Learning from a Minibinder, One Step at a Time

The target is a UBC core domain-containing protein from Chloroflexota.

Target sequence: MSTRLKRVKAEVFDLLAPEFGTEKGRVSFDTEEGLWVCVRQLEIPRALTPDGDGRVDILLLVPSTYPQIPPDGFYCDQTLRLSGHYFVPMGFSATTGSISQQLRESGWNWYCAHSEKRQEVAARWRPHADHRKGDNLHRYLLLCLSILGTEGKRRTL

Starting binder sequence, 75 residues: MEEFDEIYREHARRFEERFARGGGDSDDIVDDALFSLARRLSRRLERSGLSFEERLSVFLKLYYLFQDFVEELRR

Modelled complex:
Amino acid sequence: MSTRLKRVKAEVFDLLAPEFGTEKGRVSFDTEEGLWVCVRQLEIPRALTPDGDGRVDILLLVPSTYPQIPPDGFYCDQTLRLSGHYFVPMGFSATTGSISQQLRESGWNWYCAHSEKRQEVAARWRPHADHRKGDNLHRYLLLCLSILGTEGKRRTL
Amino acid sequence: MEEFDEIYREHARRFEERFARGGGDSDDIVDDALFSLARRLSRRLERSGLSFEERLSVFLKLYYLFQDFVEELRR
């Protein structure tokens, strides 16, 4: 079992599943190499979703050097109504452009922060050898949800 | 699974030969190779009968493996 897979598995079982649901399929991950984590049926502000449901599935791609580097944005199973202040509905880089295209064809849209905000996240990213301490996938997901929460307040105000 | 490994190996071999020859912008050669691999894998995975999660695992594994290979060659 790879070091990344061991780390991702620990974060899923100890942090994500207890908070977001233990039922089958609510929290899933790549059991082969720990390359992705998916959390389903998350609540976000209703105004952000096309149907006003406020329920989304979020997919995080886990970089090869995780936990030293955080995920780069998130993928979502819906077209979110975002202002573009923080997250934008597309991003392309030489390293991830082909991935985002393939995931979009499967119904997963990539939301990536502006370069300045990505740099801020990278600068503040403080992983710890103990997966329960310091930055991890759980904290990264909470950051994404917090930013989406702020987007929702902007729309209702 | 063996068929996806074979797709990868052939792609990596052809890229290595192309990259060694040069004769163009190395960034364009790399970008073309990344896109080509992603498309070949995705097309075959769509016909595989695998679930989305299984296809994603295979796709990312081989795509990241190729990125690592490219980075090693560029050093």
């Amino acid at each position: 079992m790879s070091t990344r897979l061991k780390r991702v598995k620990a974060e899923v079982f100890d942090l994500l599943a207890p908070e977001f649901g233990t039922e089958k399929g609510r929290v899933s991950f790549d059991t082969e190499e720990g390359l992705w984590v998916c959390v389903r049926q998350l609540e976000i502000p209703r105004a952000l979703t096309p149907d006003g449901d406020g329920r989304v599935d979020i997919l995080l791609l886990v970089p090869s050097t995780y936990p030293q580097i955080p995920p780069d944005g998130f993928y979502c199973d819906q077209t979110l109504r975002l202002s573009g202040h923080y997250f934008v509905p597309m991003g392309f880089s030489a390293t991830t452009g082909s991935i985002s295209q393939q995931l979009r064809e499967s119904g997963w849209n990539w939301y990536c922060a502006h370069s300045e905000k990505r740099q801020e996240v990278a600068a503040r990213w403080r992983p710890h050898a103990d997966h329960r301490k310091g930055d991890n996938l759980h904290r990264y997901l909470l950051l994404c949800l917090s930013i989406l929460g702020t987007e929702g307040k902007r729309r209702t105000l | 699974m063996e068929e996806f490994d074979e797709i990868y190996r052939e792609h990596a071999r052809r890229f290595e030969e192309r990259f060694a020859r040069g004769g163009g912008d190395s960034d364009d050669i790399v970008d073309d190779a990344l896109f080509s691999l992603a498309r070949r894998l995705s097309r075959r995975l769509e016909r595989s009968g695998l679930s989305f999660e299984e296809r994603l695992s295979v796709f990312l594994k081989l795509y990241y493996l190729f990125q690592d290979f490219v980075e090693e060659l560029r050093r």

Every structure and outcome below is computed rather than measured, so real binding may turn out differently from what the models expect.

1. Who can tell me whether L34P/A38L makes this a weaker binder of the target than the starting design?

Prediction: yes, a far weaker one. Both positions sit on the binder's helix 2. In the starting design L34 lightly touches the target's A94 and S98, and A38 lightly touches S98 and Q102. With both mutations the model no longer settles on a reliable docked position, so there are no new contacts to read. Proline disrupts helices, which is a likely part of the trouble, though the pair can't be separated here. The starting design remains the current lead.

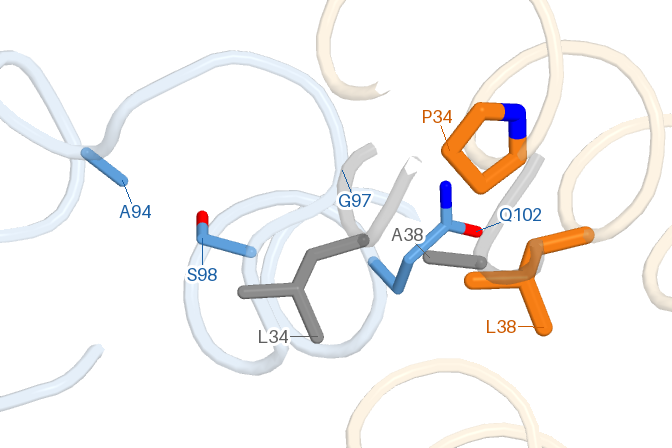
Mutations L34P and A38L near the target's A94, G97, S98 and Q102, with the old side chains gray, the new ones orange and the target's residues blue. Only one of the repeated predictions is pictured each time, with dashes for its possible hydrogen bonds; the discussion ignores those that don't recur across predictions.

2. What would you expect F35L/Y63L to do to the strength of binding, if anything?

Prediction: probably nothing much. On helix 2, L35 keeps the same light touch on the target's S98 and Q101 that F35 has. On helix 3, Y63 lies against S98 and I99, while L63 lies against T95 and I99. Nearby, the binder's Y64 and Q67 pick up T95, but L56 gives up L103. These gains and losses may roughly cancel: one greasy side chain stands in for another. The mutations are not carried forward.

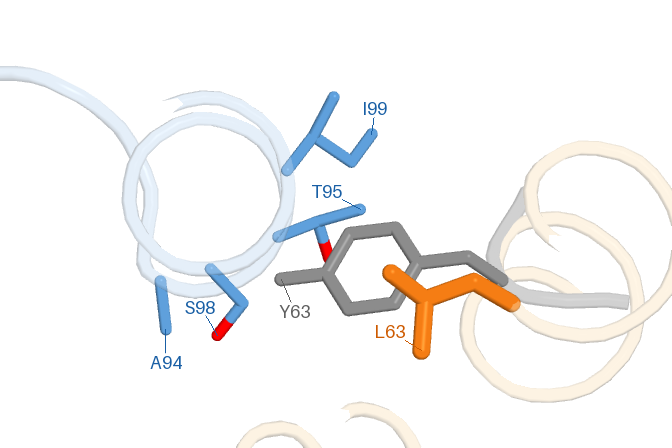
Mutation Y63L beside the target's A94, T95, S98 and I99.

3. Could S57K/L60F/Y63W/Y64V cost the binder some of its grip on the target?

Prediction: yes, the grip loosens greatly. All four positions are on helix 3. In the current lead S57 hydrogen-bonds to the target's D30 and W36, L60 nestles among L35, W36, L61 and I99, Y63 meets S98 and I99, and Y64 meets L35 and I99. After the change no trustworthy pose emerges. Several side chains change size at once in a crowded stretch, which plausibly spoils the fit, but no single mutation can be blamed. The lead stays put.

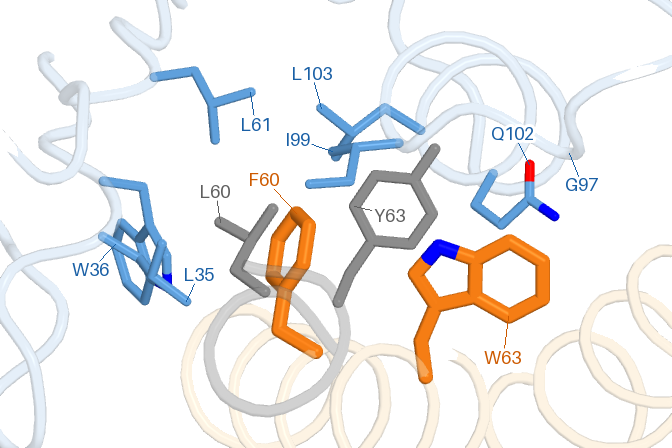
Mutations L60F and Y63W near the target's L35, W36, L61, G97, I99, Q102 and L103.

4. Estimate whether F52L/K61E improves, impairs or maintains binding.

Prediction: it likely impairs binding, and severely. Both residues are on helix 3. In the current lead F52 covers the target's L103, S106 and W108, and K61 rests against E33. The altered binder has no dependable docked position. K61E places a negative charge where the target already has one, so repulsion is a reasonable suspect. F52L also trades an aromatic ring for a smaller side chain, and the two effects can't be told apart here. The lead is unchanged.

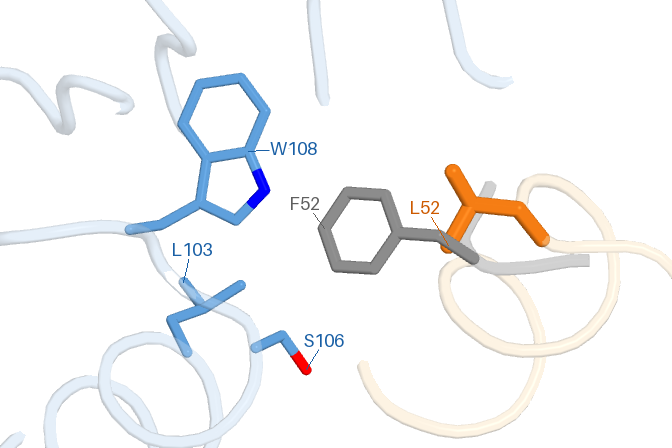
Mutation F52L, laid onto the earlier design's pose, with the target's L103, S106 and W108.

5. True or false: with R55H/L56R, the binder no longer binds the target as well as the current lead.

Prediction: true, it binds far less well. R55, on helix 3, has no steady contact with the target to lose. Its neighbor L56 does: it packs against the target's W36, L59 and L103. With the mutations, the modelled complex loses its definite pose. A likely reason is that L56R pushes a charged side chain into a greasy pocket, though R55H comes along with it. The current lead is kept.

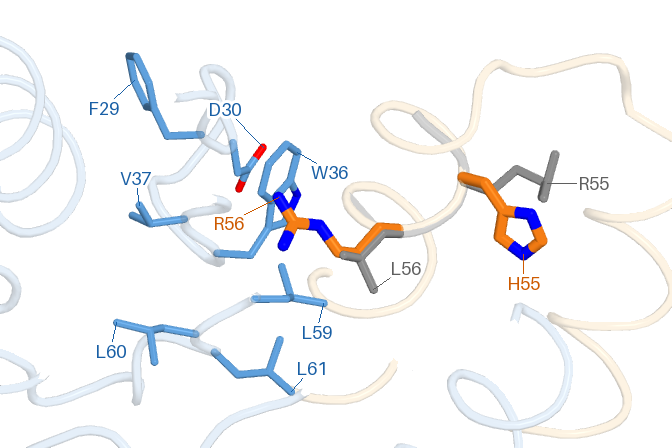
Mutations R55H and L56R, laid onto the earlier design's pose, with the target's F29, D30, W36, V37, L59, L60 and L61.

6. Could Y63M/Q67E weaken the interaction with the target?

Prediction: unlikely; it should strengthen it a great deal. Both positions are on helix 3. Y63 contacts the target's S98 and I99, and M63 keeps only I99. Q67 has just a glancing touch on T95, whereas E67 hydrogen-bonds to T95 and packs on it. On helix 2, L34 now packs on A94, and F35 on G97 and Q101. The cost is that F52 releases L103 and S106. The firmer hold on T95 may help, but the mutations arrive together and share the credit. Both are carried forward in the new current lead.

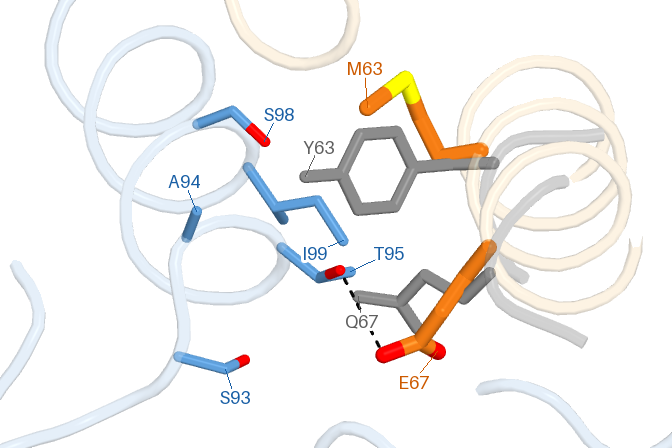
Mutations Y63M and Q67E near the target's S93, A94, T95, S98 and I99.

7. Does R39K/E53I make this binder a weaker binder of the target?

Prediction: yes, far weaker. R39, on helix 2, only brushes the target's Q102, and K39 does the same. The larger change is on helix 3. There E53 hydrogen-bonds to S28, forms a salt bridge with R40 and packs on W36; I53 keeps only W36. F52 regains S106, which evidently doesn't compensate. Isoleucine can't replace the lost charge pairing, and that probably hurts. The current lead still has R39 and E53.

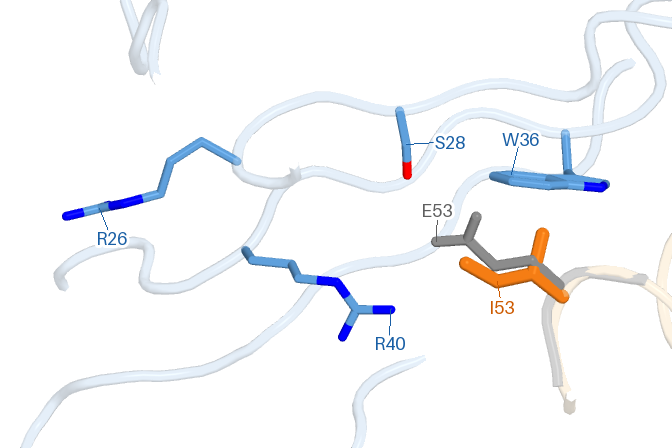
Mutation E53I near the target's R26, S28, W36 and R40.

8. What would you expect S26E/L34F/F35Q/E53F to do to the strength of binding?

Prediction: probably strengthen it, by a clear margin. At 53 the binder again gives up its bonds to the target's S28 and R40, but F53 packs on both W36 and C38. On helix 2, F34 reaches T95 as well as A94, and Q35 keeps S98 while dropping A94, G97 and Q101. E26 touches nothing steadily. Elsewhere F52 gains S106, F59 gains L103, and Y64 exchanges I99 for P63, while D31 leaves A94. Broad aromatic packing may repay the lost polar bonds, but four mutations share the result. All four join the current lead.

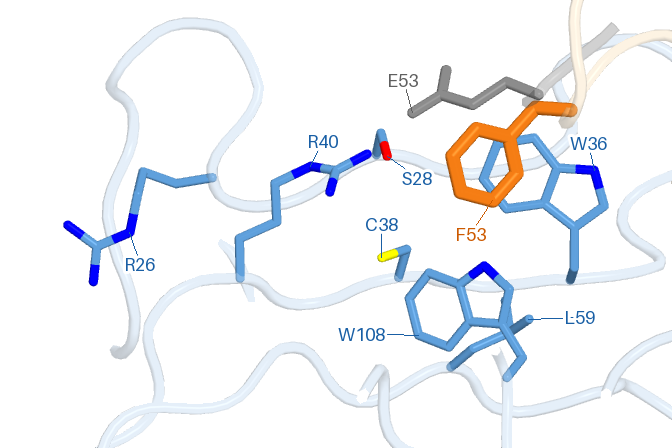
Mutation E53F near the target's R26, S28, W36, C38, R40, L59 and W108.

9. Could Q35N/A38M/Y64R/D68E cost the binder some of its grip on the target?

Prediction: yes, the grip loosens badly. On helix 2, N35 only grazes the target's S98, while M38 touches both S98 and Q102. On helix 3, Y64 packs on L35, P63, S64 and T95; R64 keeps L35 and hydrogen-bonds to S64 but loses P63 and T95. E68 drops D68's faint touch on S64. F34 also leaves A94, S42 stops packing on Q102, and L56 leaves L103, though F52 gains it. Trading a broad aromatic ring for a charged chain probably hurts, but it isn't tested alone. The lead holds.

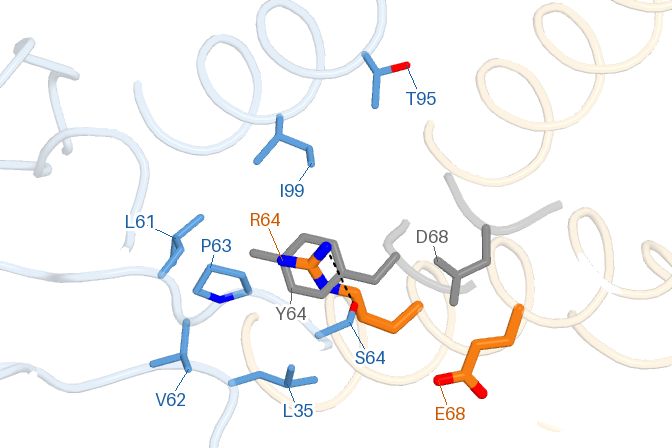
Mutations Y64R and D68E near the target's L35, L61, V62, P63, S64, T95 and I99.

10. Estimate whether S42A/E46D/F52H/F53M improves, impairs or maintains binding.

Prediction: it likely impairs binding, clearly though not drastically. On helix 2, A42 still packs on the target's Q102 but loses S42's hydrogen bond to it, and D46 loses a light touch on S106. On helix 3, H52 replaces packing on S106 and W108 with a hydrogen bond to W108, and M53 keeps W36 but not C38. Y64 moves from P63 and S64 to I99. Less aromatic surface is one plausible cause among several. The current lead is unchanged.

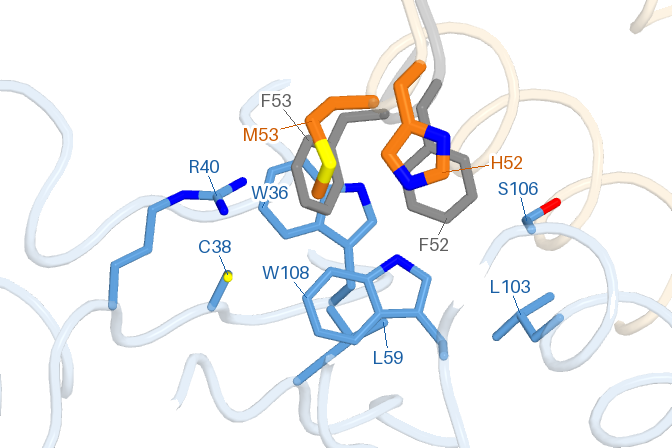
Mutations F52H and F53M near the target's W36, C38, R40, L59, L103, S106 and W108.

11. True or false: with F34L/Y64F, the binder no longer binds the target as well as the current lead.

Prediction: true, it binds less well, again by a clear margin. On helix 2, L34 packs on the target's A94 and T95, just as F34 does. On helix 3, F64 keeps L35 and gains I99, but lets go of P63, S64 and T95. Q35 swaps its packing on S98 for a hydrogen bond from its own backbone. Y64F removes only a hydroxyl, so that polar group may matter, but F34L is changed too. Neither mutation is kept.

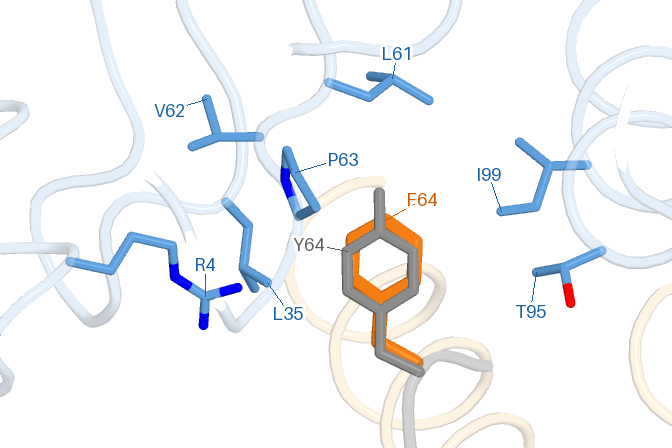
Mutation Y64F near the target's R4, L35, L61, V62, P63, T95 and I99.

12. Could R39M/F59Y weaken the interaction with the target?

Prediction: yes, it likely weakens it greatly. This one is instructive, because Y59, on helix 3, gains hydrogen bonds to the backbone of the target's G97 and I99. It still packs on I99 and Q102 but loses L103. On helix 2, M39 trades a touch on Q102 for touches on T96 and G97. Meanwhile F34 loses A94 and T95, and Q35 loses S98. The added hydroxyl perhaps disturbs a well-packed spot, but the contacts don't settle the matter. The lead keeps R39 and F59.

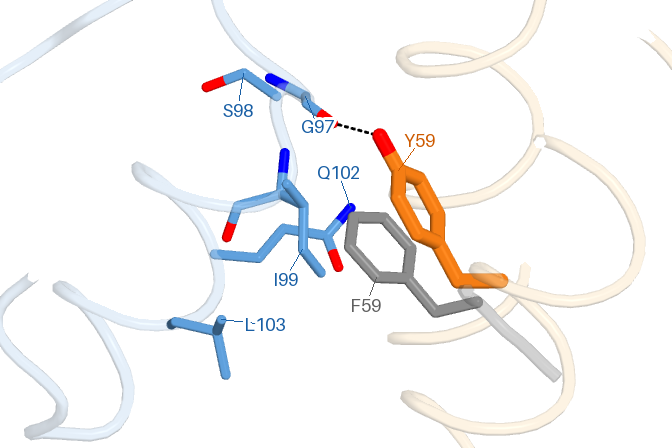
Mutation F59Y near the target's G97, S98, I99, Q102 and L103.

13. Does A38G/F52L make this binder a weaker binder of the target?

Prediction: yes, far weaker. On helix 2, G38 loses A38's contact with the target's S98. On helix 3, L52 keeps S106 and gains L103 but gives up W108, which F53 now reaches along with L59. F34 leaves T95, Q35 leaves S98 and F59 leaves L103, while the binder's E46 comes near the target's E105, a pairing of like charges. Glycine also tends to loosen helices, which may add to the damage. The current lead stands.

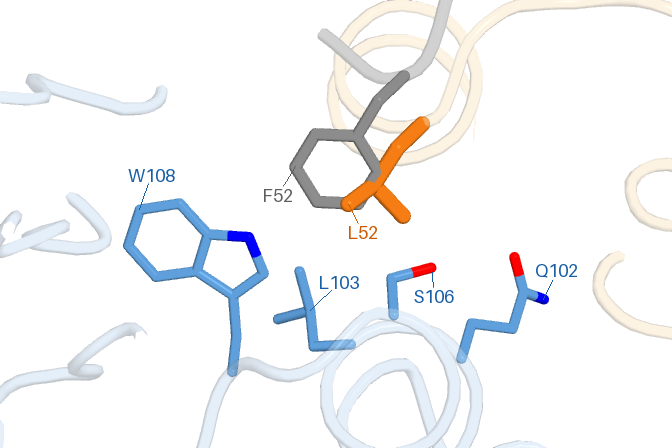
Mutation F52L near the target's Q102, L103, S106 and W108.

14. What would you expect F34W/K61W/M63L/E67T to do to the strength of binding?

Prediction: probably weaken it a great deal. On helix 2, W34 exchanges the target's A94 for S98 and I99 while keeping T95. On helix 3, W61 still packs on E33 but can't keep K61's salt bridge, L63 only skims I99, and T67 loses E67's hold on T95. Q35 and A38 both leave S98, and F59 leaves L103; Y64 gains a hydrogen bond to the backbone of V62. Losing a charge pair is a probable cost, but all four mutations are entangled. None is carried forward.

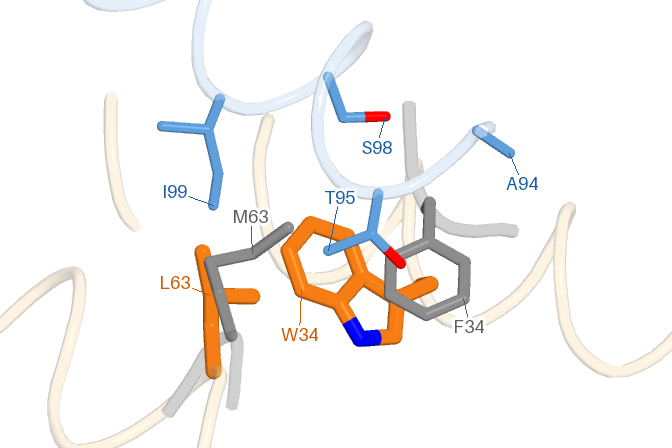
Mutations F34W and M63L near the target's A94, T95, S98 and I99.

15. Could F53Y/K61R/E67L/D68S cost the binder some of its grip on the target?

Prediction: yes, the grip loosens greatly. All four positions are on helix 3. Y53 keeps the target's W36 but loses C38. R61 still packs on E33, yet the salt bridge is gone despite the matching charge. L67 merely grazes T95, having lost the hydrogen bond, and S68 loses a faint touch on S64. F52 gains L103, while F59 loses it and Y64 leaves S64. Leucine can't supply E67's polar contact, one likely cost among several. The lead is retained.

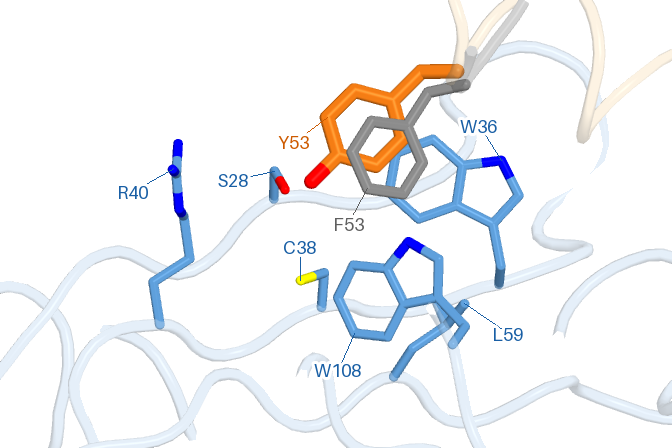
Mutation F53Y near the target's S28, W36, C38, R40, L59 and W108.

16. Estimate whether F53I/L56E improves, impairs or maintains binding.

Prediction: it likely impairs binding, and severely. These helix 3 neighbors both face the target's W36; F53 also packs on C38, and L56 on L59 and L103. Once they are mutated, the model can't place the binder with any confidence. L56E puts a negative charge among greasy residues, a likely source of trouble, and F53I removes an aromatic ring at the same time. The current lead keeps F53 and L56.

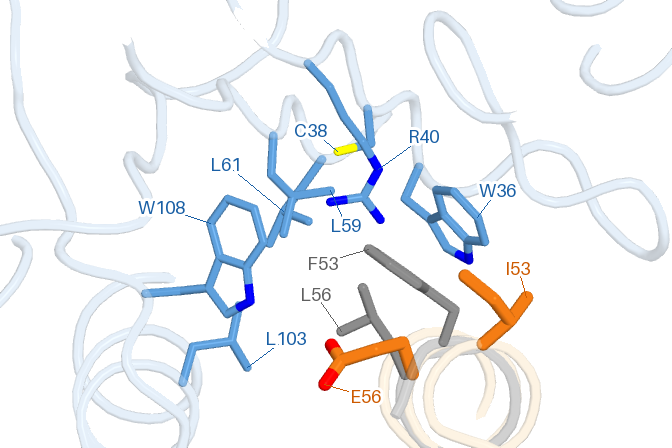
Mutations F53I and L56E, laid onto the earlier design's pose, with the target's W36, C38, R40, L59, L61, L103 and W108.

17. True or false: with F59E/E67Q, the binder no longer binds the target as well as the current lead.

Prediction: true, it binds far less well. On helix 3, F59 packs on the target's I99, Q102 and L103; E59 offers only a hydrogen bond to Q102. Q67 slips back to a light touch on T95 without E67's hydrogen bond. Q35 leaves S98 and Y64 leaves T95, while F52 gains L103 and F53 gains L59. A charged side chain is a poor substitute for a ring against I99 and L103, which probably explains part of the loss. The lead stays.

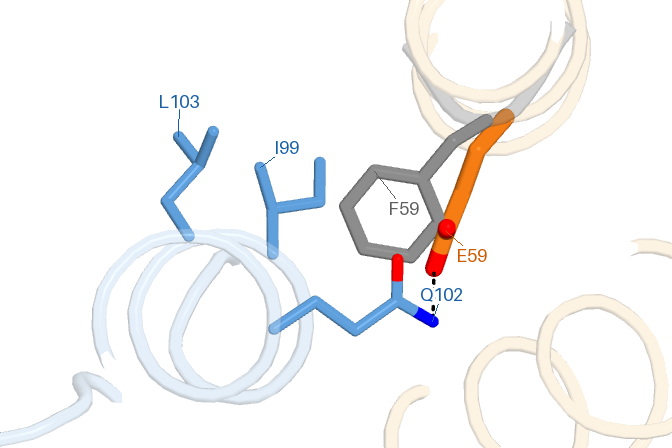
Mutation F59E near the target's I99, Q102 and L103.

18. Could A38Y/S42N/F53M/L60Q weaken the interaction with the target?

Prediction: yes, it likely weakens it greatly. On helix 2, A38 sits against the target's S98, and S42 hydrogen-bonds to Q102. On helix 3, F53 covers W36 and C38, and L60 packs among L35, W36, L61 and I99. The changed binder finds no convincing pose. L60Q brings a polar group into greasy surroundings and A38Y adds bulk in a small space; either may contribute. None of the four is adopted.

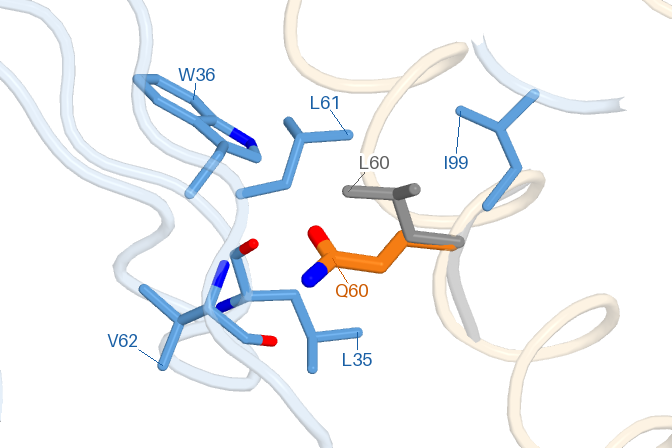
Mutation L60Q, laid onto the earlier design's pose, with the target's L35, W36, L61, V62 and I99.

So the best design overall is the one from step 8, carrying S26E/L34F/F35Q/E53F/Y63M/Q67E, and it is predicted to bind far better than the starting design.

Final binder sequence: MEEFDEIYREHARRFEERFARGGGDEDDIVDDAFQSLARRLSRRLERSGLSFFERLSVFLKLMYLFEDFVEELRR

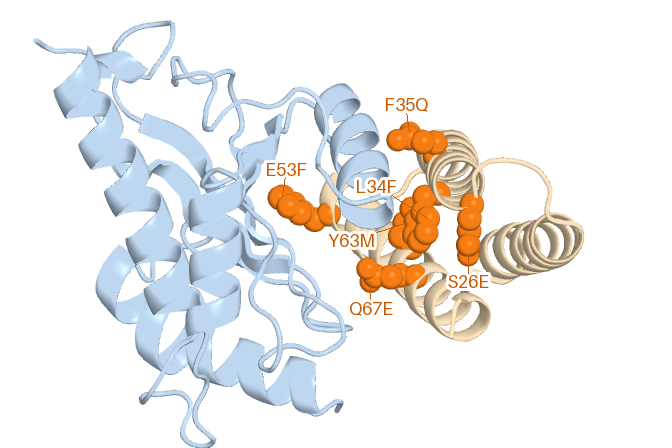
The whole final complex, with the target pale blue, the binder pale orange, and the side chains that differ from the start shown as orange spheres.

What does this target want from a binder? The predictions favor a greasy, largely aromatic face on helix 3. F52 meets the target's S106 and W108, F53 meets W36 and C38, L56 meets W36, L59 and L103, F59 meets I99, Q102 and L103, and L60 meets L35, W36, L61 and I99. Every replacement tried for these residues in the final design falls in a weaker variant, and charge at 56 or 59 looks especially unwise.

Around that face, a few polar contacts seem worth keeping: S57 with D30 and W36, S42 with Q102, K61 with E33, and E67 with T95. At 61, avoid a negative charge beside E33. At 64, tyrosine is the safest choice, since valine, arginine and phenylalanine all appear in weaker designs. At 63, methionine belongs to the best design, while leucine's results depend on its company.

On helix 2, keep 38 small but not glycine, and prefer phenylalanine at 34, with proline the choice to avoid. Q35 works in the final design, though its own share is unknown.

Most of these mutations were tried in groups, so treat each position's lesson as a strong hint rather than a proof. And remember step 12: a new hydrogen bond is no guarantee of better predicted binding if the packing around it suffers.